# Minibinder design against elongation factor Ts

The target was elongation factor Ts from Chloroflexota.

Target sequence: MAVDVKLVRDLRDQTGAGIMDCKEALEKSDGDMEKAIQALREKGVASATKRVGKDTNEGVIETYLHTGGRVGAMVELGCETDFVARTEEFRKLAHDICMQVAAMGPVYVEADEIEEGDDRPPAQIVLMLQPYIKNNSSSVGEMVRELAGKVGENIKVVRFTRLAVGE

Starting binder: GPLTPAERRRYKELLMGTFGAHAAAQKGNDEPYLETVEELASSPDPRARRAAEALEAIDDDPELFDALMRIFGLDRDNQ

Folding the sequences together gives this model.
Amino acid sequence: MAVDVKLVRDLRDQTGAGIMDCKEALEKSDGDMEKAIQALREKGVASATKRVGKDTNEGVIETYLHTGGRVGAMVELGCETDFVARTEEFRKLAHDICMQVAAMGPVYVEADEIEEGDDRPPAQIVLMLQPYIKNNSSSVGEMVRELAGKVGENIKVVRFTRLAVGE
Amino acid sequence: GPLTPAERRRYKELLMGTFGAHAAAQKGNDEPYLETVEELASSPDPRARRAAEALEAIDDDPELFDALMRIFGLDRDNQ
């Protein structure tokens, strides 16, 4: 089936893959944009490196509220497309980061946000530098980057909040 | 009573170790799980012994995490 040039450009704009790879993916998917995106990601032709710094205008807000209601967290996990935002793996990461925030109490998302005069160890107060609760040999940041590489989109912890009774 | 800062750091470490061992077992690596259960169950700390019981009884990630937060007193940090 002949592929619409507009669809090829749209796919390239969404994935960062080369024009010829996008054309081939759409041809194999009979013009189905979602199938073409999936095919490019499975083949690994969309590069996570090309996506560093890309805006994350999609995503989810996830929550964790401890039973009894004394501590809770809310996290915005951003990605580039609604397709990734709806996957179970993306939503599970967002929820796991909520549990991380509730238990480990970070203050900042990234190290460059640390305020002047805050001399606490960055690995304790910066979420992306904390040891990940499900794999203590990796940081939260490494796990986010790992998923970003797998799905071929930039993924960013945009913001979080932690509330605890009496704080 | 509320945890001291040293106790809080200790229990955060125990939470990470326990939940990490659970996650490893779900991926088929049972060795950290078995070591962690034995270590927690033999601890002089009653919170650690309760964590061993929770680790053996609960398979669901959010349910286990919720229980460990309560067992280690990390749900009551007002300091």
């Amino acid at each position: 089936m002949a592929v619409d040039v507009k669809l090829v450009r749209d796919l390239r704009d969404q994935t960062g893959a080369g024009i010829m790879d996008c054309k081939e993916a759409l041809e194999k998917s009979d013009g189905d944009m979602e199938k073409a995106i999936q095919a490019l990601r499975e083949k690994g032709v969309a590069s996570a490196t090309k996506r560093v710094g890309k805006d994350t205008n999609e995503g989810v807000i996830e929550t964790y509220l401890h039973t009894g209601g004394r501590v809770g967290a809310m996290v915005e996990l951003g990605c580039e497309t609604d397709f990734v935002a709806r996957t179970e793996e993306f939503r599970k990461l967002a929820h796991d980061i909520c549990m991380q925030v509730a238990a480990m109490g970070p203050v900042y998302v990234e190290a460059d946000e640390i305020e002047e005069g805050d001399d606490r160890p960055p690995a304790q107060i910066v979420l992306m530098l904390q040891p990940y609760i499900k794999n203590n040999s990796s940081s939260v940041g490494e796990m986010v980057r790992e998923l970003a590489g797998k799905v071929g989109e930039n993924i960013k912890v945009v913001r979080f909040t932690r509330l605890a009774v009496g704080e | 009573g509320p945890l001291t800062p040293a106790e809080r750091r200790r229990y955060k470490e125990l939470l990470m170790g326990t939940f990490g061992a659970h996650a490893a077992a779900q991926k088929g690596n049972d060795e950290p799980y078995l070591e962690t259960v034995e270590e927690l169950a033999s601890s002089p700390d009653p919170r650690a012994r309760r964590a061993a019981e929770a680790l053996e009884a609960i398979d669901d990630d959010p349910e286990l995490f919720d229980a460990l937060m309560r067992i280690f007193g990390l749900d009551r940090d007002n300091q």

Every structure and binding effect described here was computed rather than measured.

## The surface from target Tyr64 to Lys134

With P62D and D66T engineered into the binder, the target was predicted to find it a tighter partner. Both sat in helix 4. Asp62 kept proline's contact with target His95 and added a hydrogen bond to it. Thr66 still bonded to target Tyr64 and touched His66, but gave up aspartate's hydrogen bonds to His66 and Thr67. The new bond may have outweighed those losses, though neither substitution was tested alone. This mutant became the template, the design on which further substitutions were made.

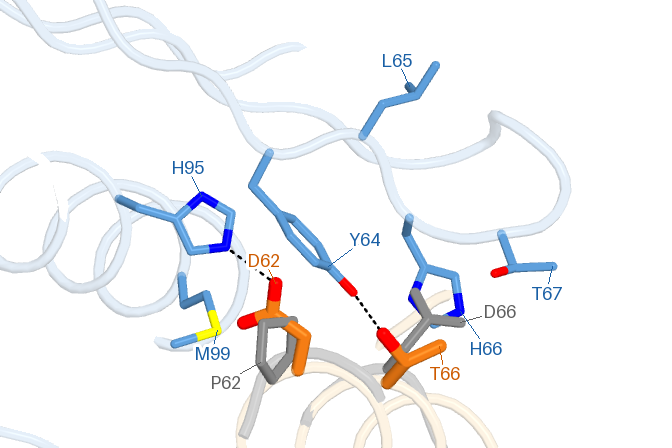
P62D and D66T, with old side chains in gray, new ones in orange, and target residues including Tyr64, His66, Thr67 and His95 in blue. Dashes in these pictures mark polar contacts in a single prediction; the text follows the consensus of the predictions, so the two can differ.

K12S with F19M amounted to a downgrade in predicted binding. In helix 1, Phe19 had lain against target Met99, Ile133 and Lys134, whereas methionine reached only Ile133. Ser12 stayed beside target Met104 and gained a hydrogen bond to the Ala103 backbone. Losing the broad aromatic ring was a plausible cause, although the lysine may also have mattered. The template was kept.

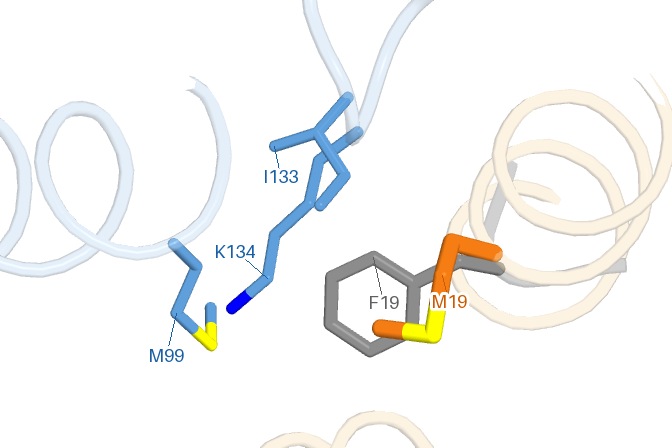
F19M beside target Met99, Ile133 and Lys134.

D62K and F65L in the binder were expected to lower affinity for the target. Lys62 touched target Tyr64 and His95 but lacked aspartate's hydrogen bond. One turn along helix 4, Leu65 retained phenylalanine's contacts with target Tyr64, Met99 and Ala103 but fell short of Ile133. New contacts elsewhere, with target Met99, Thr67 and Val71, apparently did not compensate, and the pair was dropped.

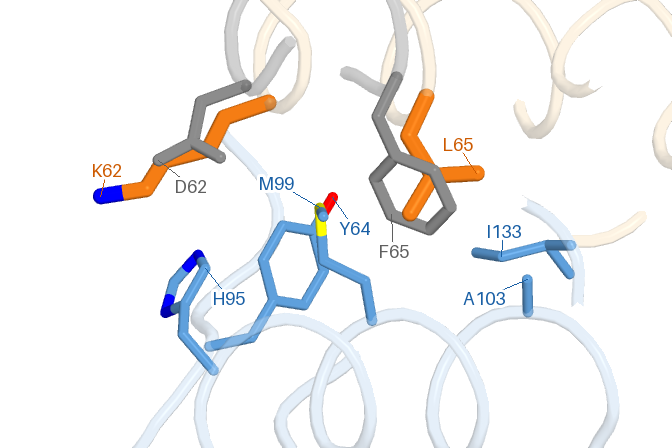
D62K and F65L among target Tyr64, His95, Met99, Ala103 and Ile133.

The modelled interface after D61A was plausibly far less stable. Asp61, in helix 4, had formed salt bridges with target Lys92 and Lys134 despite lying near the target's acidic Asp96. With alanine, the binder could not be placed reliably, suggesting that the carboxylate anchored it between the lysines. Asp61 stayed.

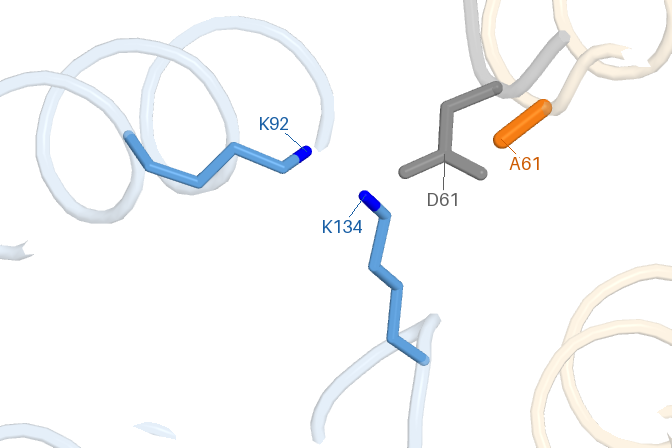
D61A with target Lys92 and Lys134.

## Target Tyr64, the His66 loop and the Ile133 backbone

Given G20A and F65L, the binder was predicted to be a tighter partner for the target. Ala20 preserved glycine's backbone hydrogen bond to target Ile133 and may have steadied helix 1, since alanine favors helices. Leu65 again touched target Tyr64, Met99 and Ala103 without reaching Ile133. Binder Asp61 gained contact with target Met99, and binder Asp62 and Thr66 made new contacts with target Tyr64, while binder Asp75 let go of target His66. Both substitutions entered the template. Because F65L had now accompanied both a loss and a gain, its companion substitutions probably made the difference.

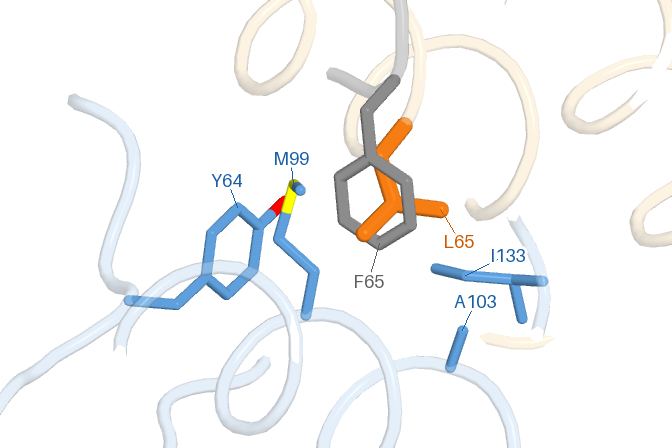
F65L against target Tyr64, Met99, Ala103 and Ile133.

T66E counted as an upgrade to computed binding. Glutamate gave up threonine's side-chain hydrogen bond to target Tyr64, but kept the backbone bond and the His66 contact. It also hydrogen-bonded to target Thr67 and to the backbone of Thr67 and Gly68. The longer side chain probably brought its carboxylate within comfortable reach of this loop's donors. Nearby, the backbone of binder Asp62 bonded to target Tyr64, and binder Met69 met target His66. Glu66 was carried forward.

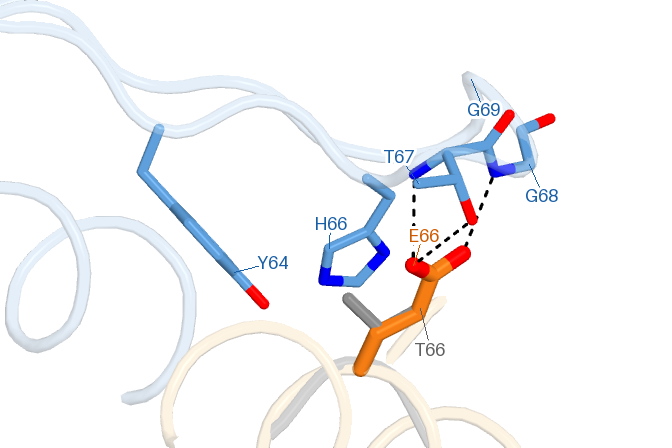
T66E beside target Tyr64, His66, Thr67 and Gly68.

F19L and M69G were expected to lower affinity sharply. Phe19 had covered target Met99, Ile133 and Lys134, while Met69 in helix 4 had nestled among target His66, Val71, Ala102 and Ala103. The mutant had no dependable bound arrangement. Removing nonpolar bulk from both helices probably left too little to seat them, though the blame could not be divided. Neither substitution was kept.

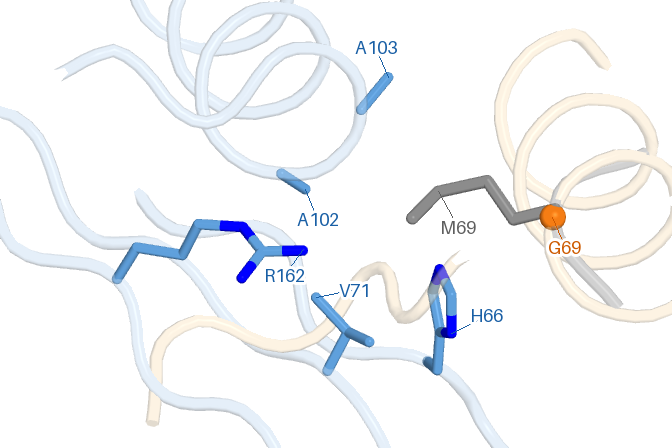
M69G laid onto the template's pose, with target His66, Val71, Ala102 and Ala103.

After A20R and A23T, the predicted interface was much less stable. Arg20 touched target Asn136 but lost alanine's backbone hydrogen bond to Ile133, while Thr23 contacted target Lys134 as alanine had. Elsewhere in helix 1, Met16 lost target Pro131, and Gly17 lost its bond to target Asn136. The added bulk may have pushed the helix away from this loop. The template stood.

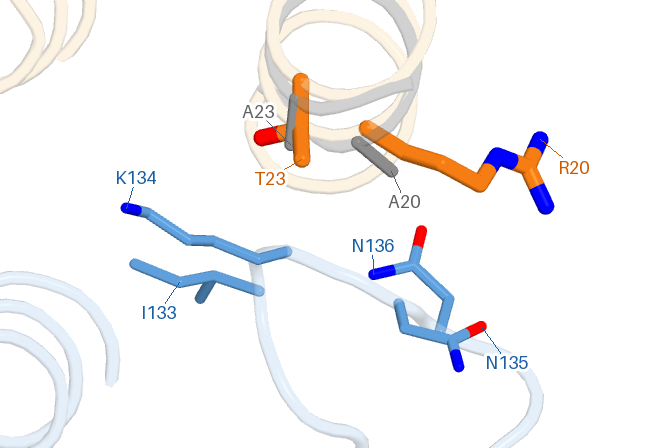
A20R and A23T along target Ile133, Lys134, Asn135 and Asn136.

With L65F and R76E built in, the target was expected to find the binder a looser partner. Phe65 touched the same target residues as leucine, without regaining Ile133. Arg76, in a binder loop, had rested against target Arg70 despite their like charges, yet the oppositely charged Glu76 made no lasting contact. Binder Asp75 recovered target His66 and binder Glu66 leaned on target Tyr64, but binder Asp61 and Asp62 lost target Met99 and Tyr64, respectively. The larger ring may have reseated helix 4, though its effect was not isolated. The pair was discarded.

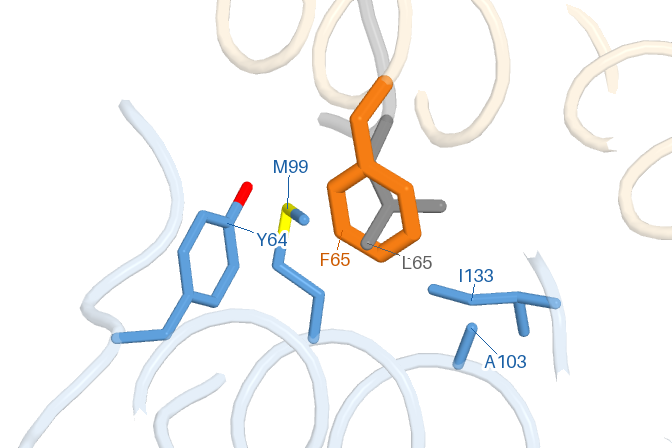
L65F with target Tyr64, Met99, Ala103 and Ile133.

## Target Met104, Lys92 and the Lys134 loop

K12Y came out as a downgrade to modelled binding. Tyrosine still touched target Met104 but lost lysine's hydrogen bond to its backbone, and the bond from binder Gly17 to target Asn136 also disappeared. A flexible chain ending in an amine seemed to suit this site better than a rigid ring. Lys12 remained.

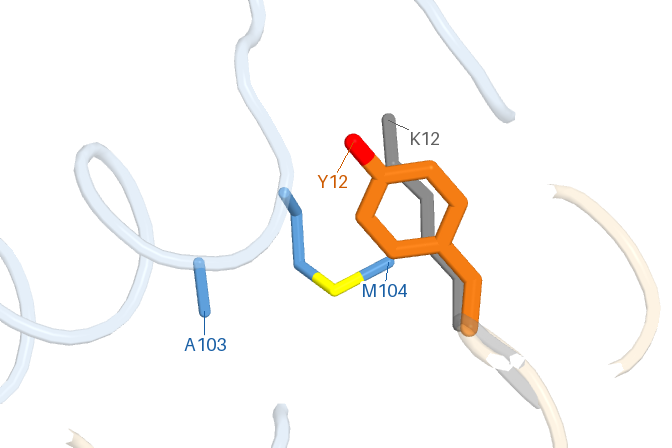
K12Y near target Ala103 and Met104.

D61M in the binder was expected to reduce affinity greatly. Methionine touched target Lys134 but could not form aspartate's salt bridges. The binder shifted: its Leu15 and Met16 met target Ile133, its Phe19 left target Met99 and Lys134, and its Asp62 approached the like-charged target Asp96. Together with D61A, this suggested that nonpolar side chains, small or large, could not replace the charge. The template kept Asp61.

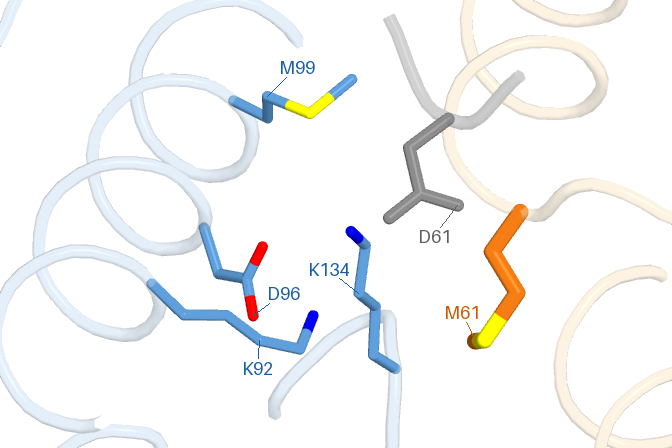
D61M among target Lys92, Asp96, Met99 and Lys134.

The computed interface after K12P and A20V was plausibly far less stable. Lys12 and Ala20 had bonded to the target backbone at Met104 and Ile133, respectively, and no trustworthy complex emerged for the mutant. Proline could have disrupted helix 1, and branched valine could have crowded the target loop. Both were set aside.

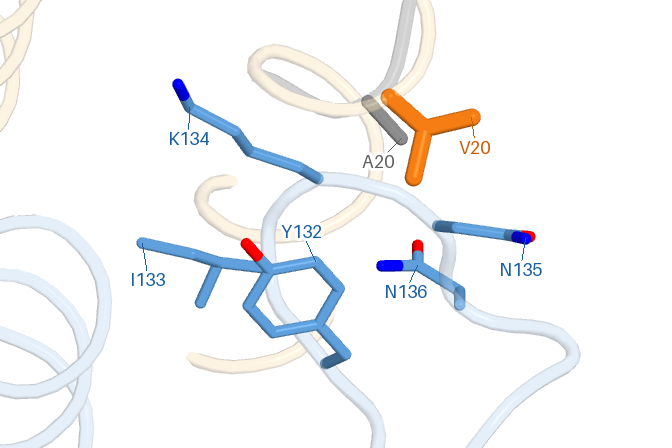
A20V laid onto the template's pose, beside target Tyr132 through Asn136.

## The nonpolar surface around target Met99 and Pro131

Carrying L65E and D75E, the binder was predicted to be a far looser partner. Leu65 had sat against target Tyr64, Met99 and Ala103, while Asp75, in a binder loop, had touched target Arg70 and bonded to it through its own backbone. The mutant's placement was uncertain. Burying a charge at position 65 seemed a likelier cause than lengthening the acid at 75, but the two were not separated. The template was unchanged.

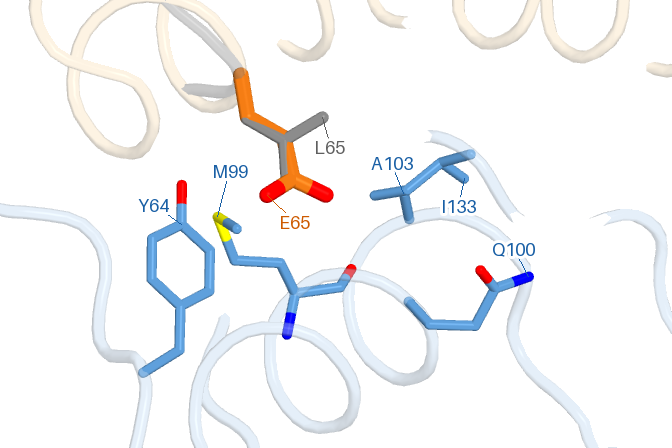
L65E laid onto the template's pose, with target Tyr64, Met99, Ala103 and Ile133.

F19L with L65G represented a large downgrade in expected binding. Phe19 and Leu65 had converged on target Met99 from different helices, and without them no reliable binding position was found. Thinner nonpolar packing was a likely reason, and glycine may also have loosened helix 4. As before, F19L could not be judged alone. Neither substitution was adopted.

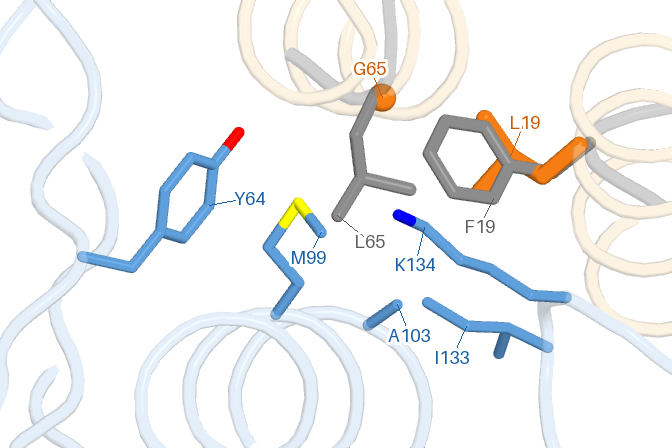
F19L and L65G laid onto the template's pose, with target Tyr64, Met99, Ala103, Ile133 and Lys134.

M16F was expected to lower affinity for the target steeply. Phenylalanine kept methionine's contacts with target Met104 and Pro131 and added Tyr132, Ile133 and Asn136. However, binder Lys12 lost target Met104 entirely, and binder Gly17 lost its hydrogen bond to target Asn136. The ring apparently gained its contacts at the expense of its neighbors in helix 1. Met16 was retained.

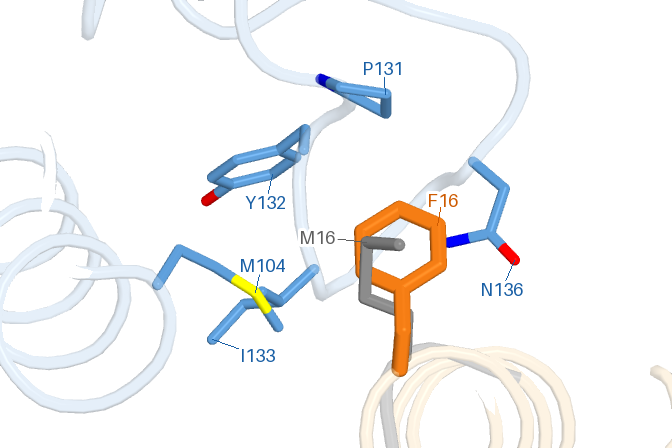
M16F among target Met104, Pro131, Tyr132, Ile133 and Asn136.

## The interface as a whole

The best design was the template established by T66E. It differed from the start by G20A, P62D, F65L and D66E, was predicted to bind far better, and had a confidently modelled interface.

Final binder: GPLTPAERRRYKELLMGTFAAHAAAQKGNDEPYLETVEELASSPDPRARRAAEALEAIDDDDELLEALMRIFGLDRDNQ

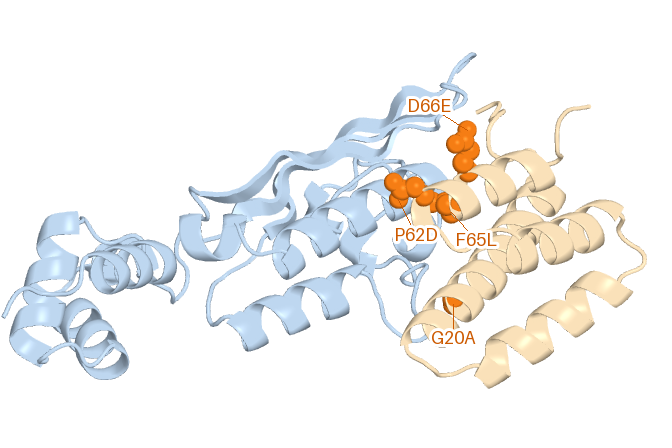
The final complex, with the target in pale blue, the binder in pale orange and side chains that differ from the start as orange spheres.

On binder helix 4, the predictions favored acidic residues beside nonpolar ones: Asp61 between target Lys92 and Lys134, Glu66 at the target's Thr67 and Gly68 and, less certainly, Asp62 at target His95. Binder Leu65 and Met69 covered the target surface around Tyr64, Val71, Met99 and Ala103. On helix 1, they favored Lys12 and flexible Met16 at target Met104, aromatic Phe19 across target Met99 and Ile133, and small Ala20 against the target backbone.

The predictions argued most directly against removing the charge at binder position 61 or placing aromatic rings at 12 and 16. Paired substitutions also cautioned against bulk at 20, proline in helix 1, replacing Phe19, a charge at 65, and glycine at 65 or 69.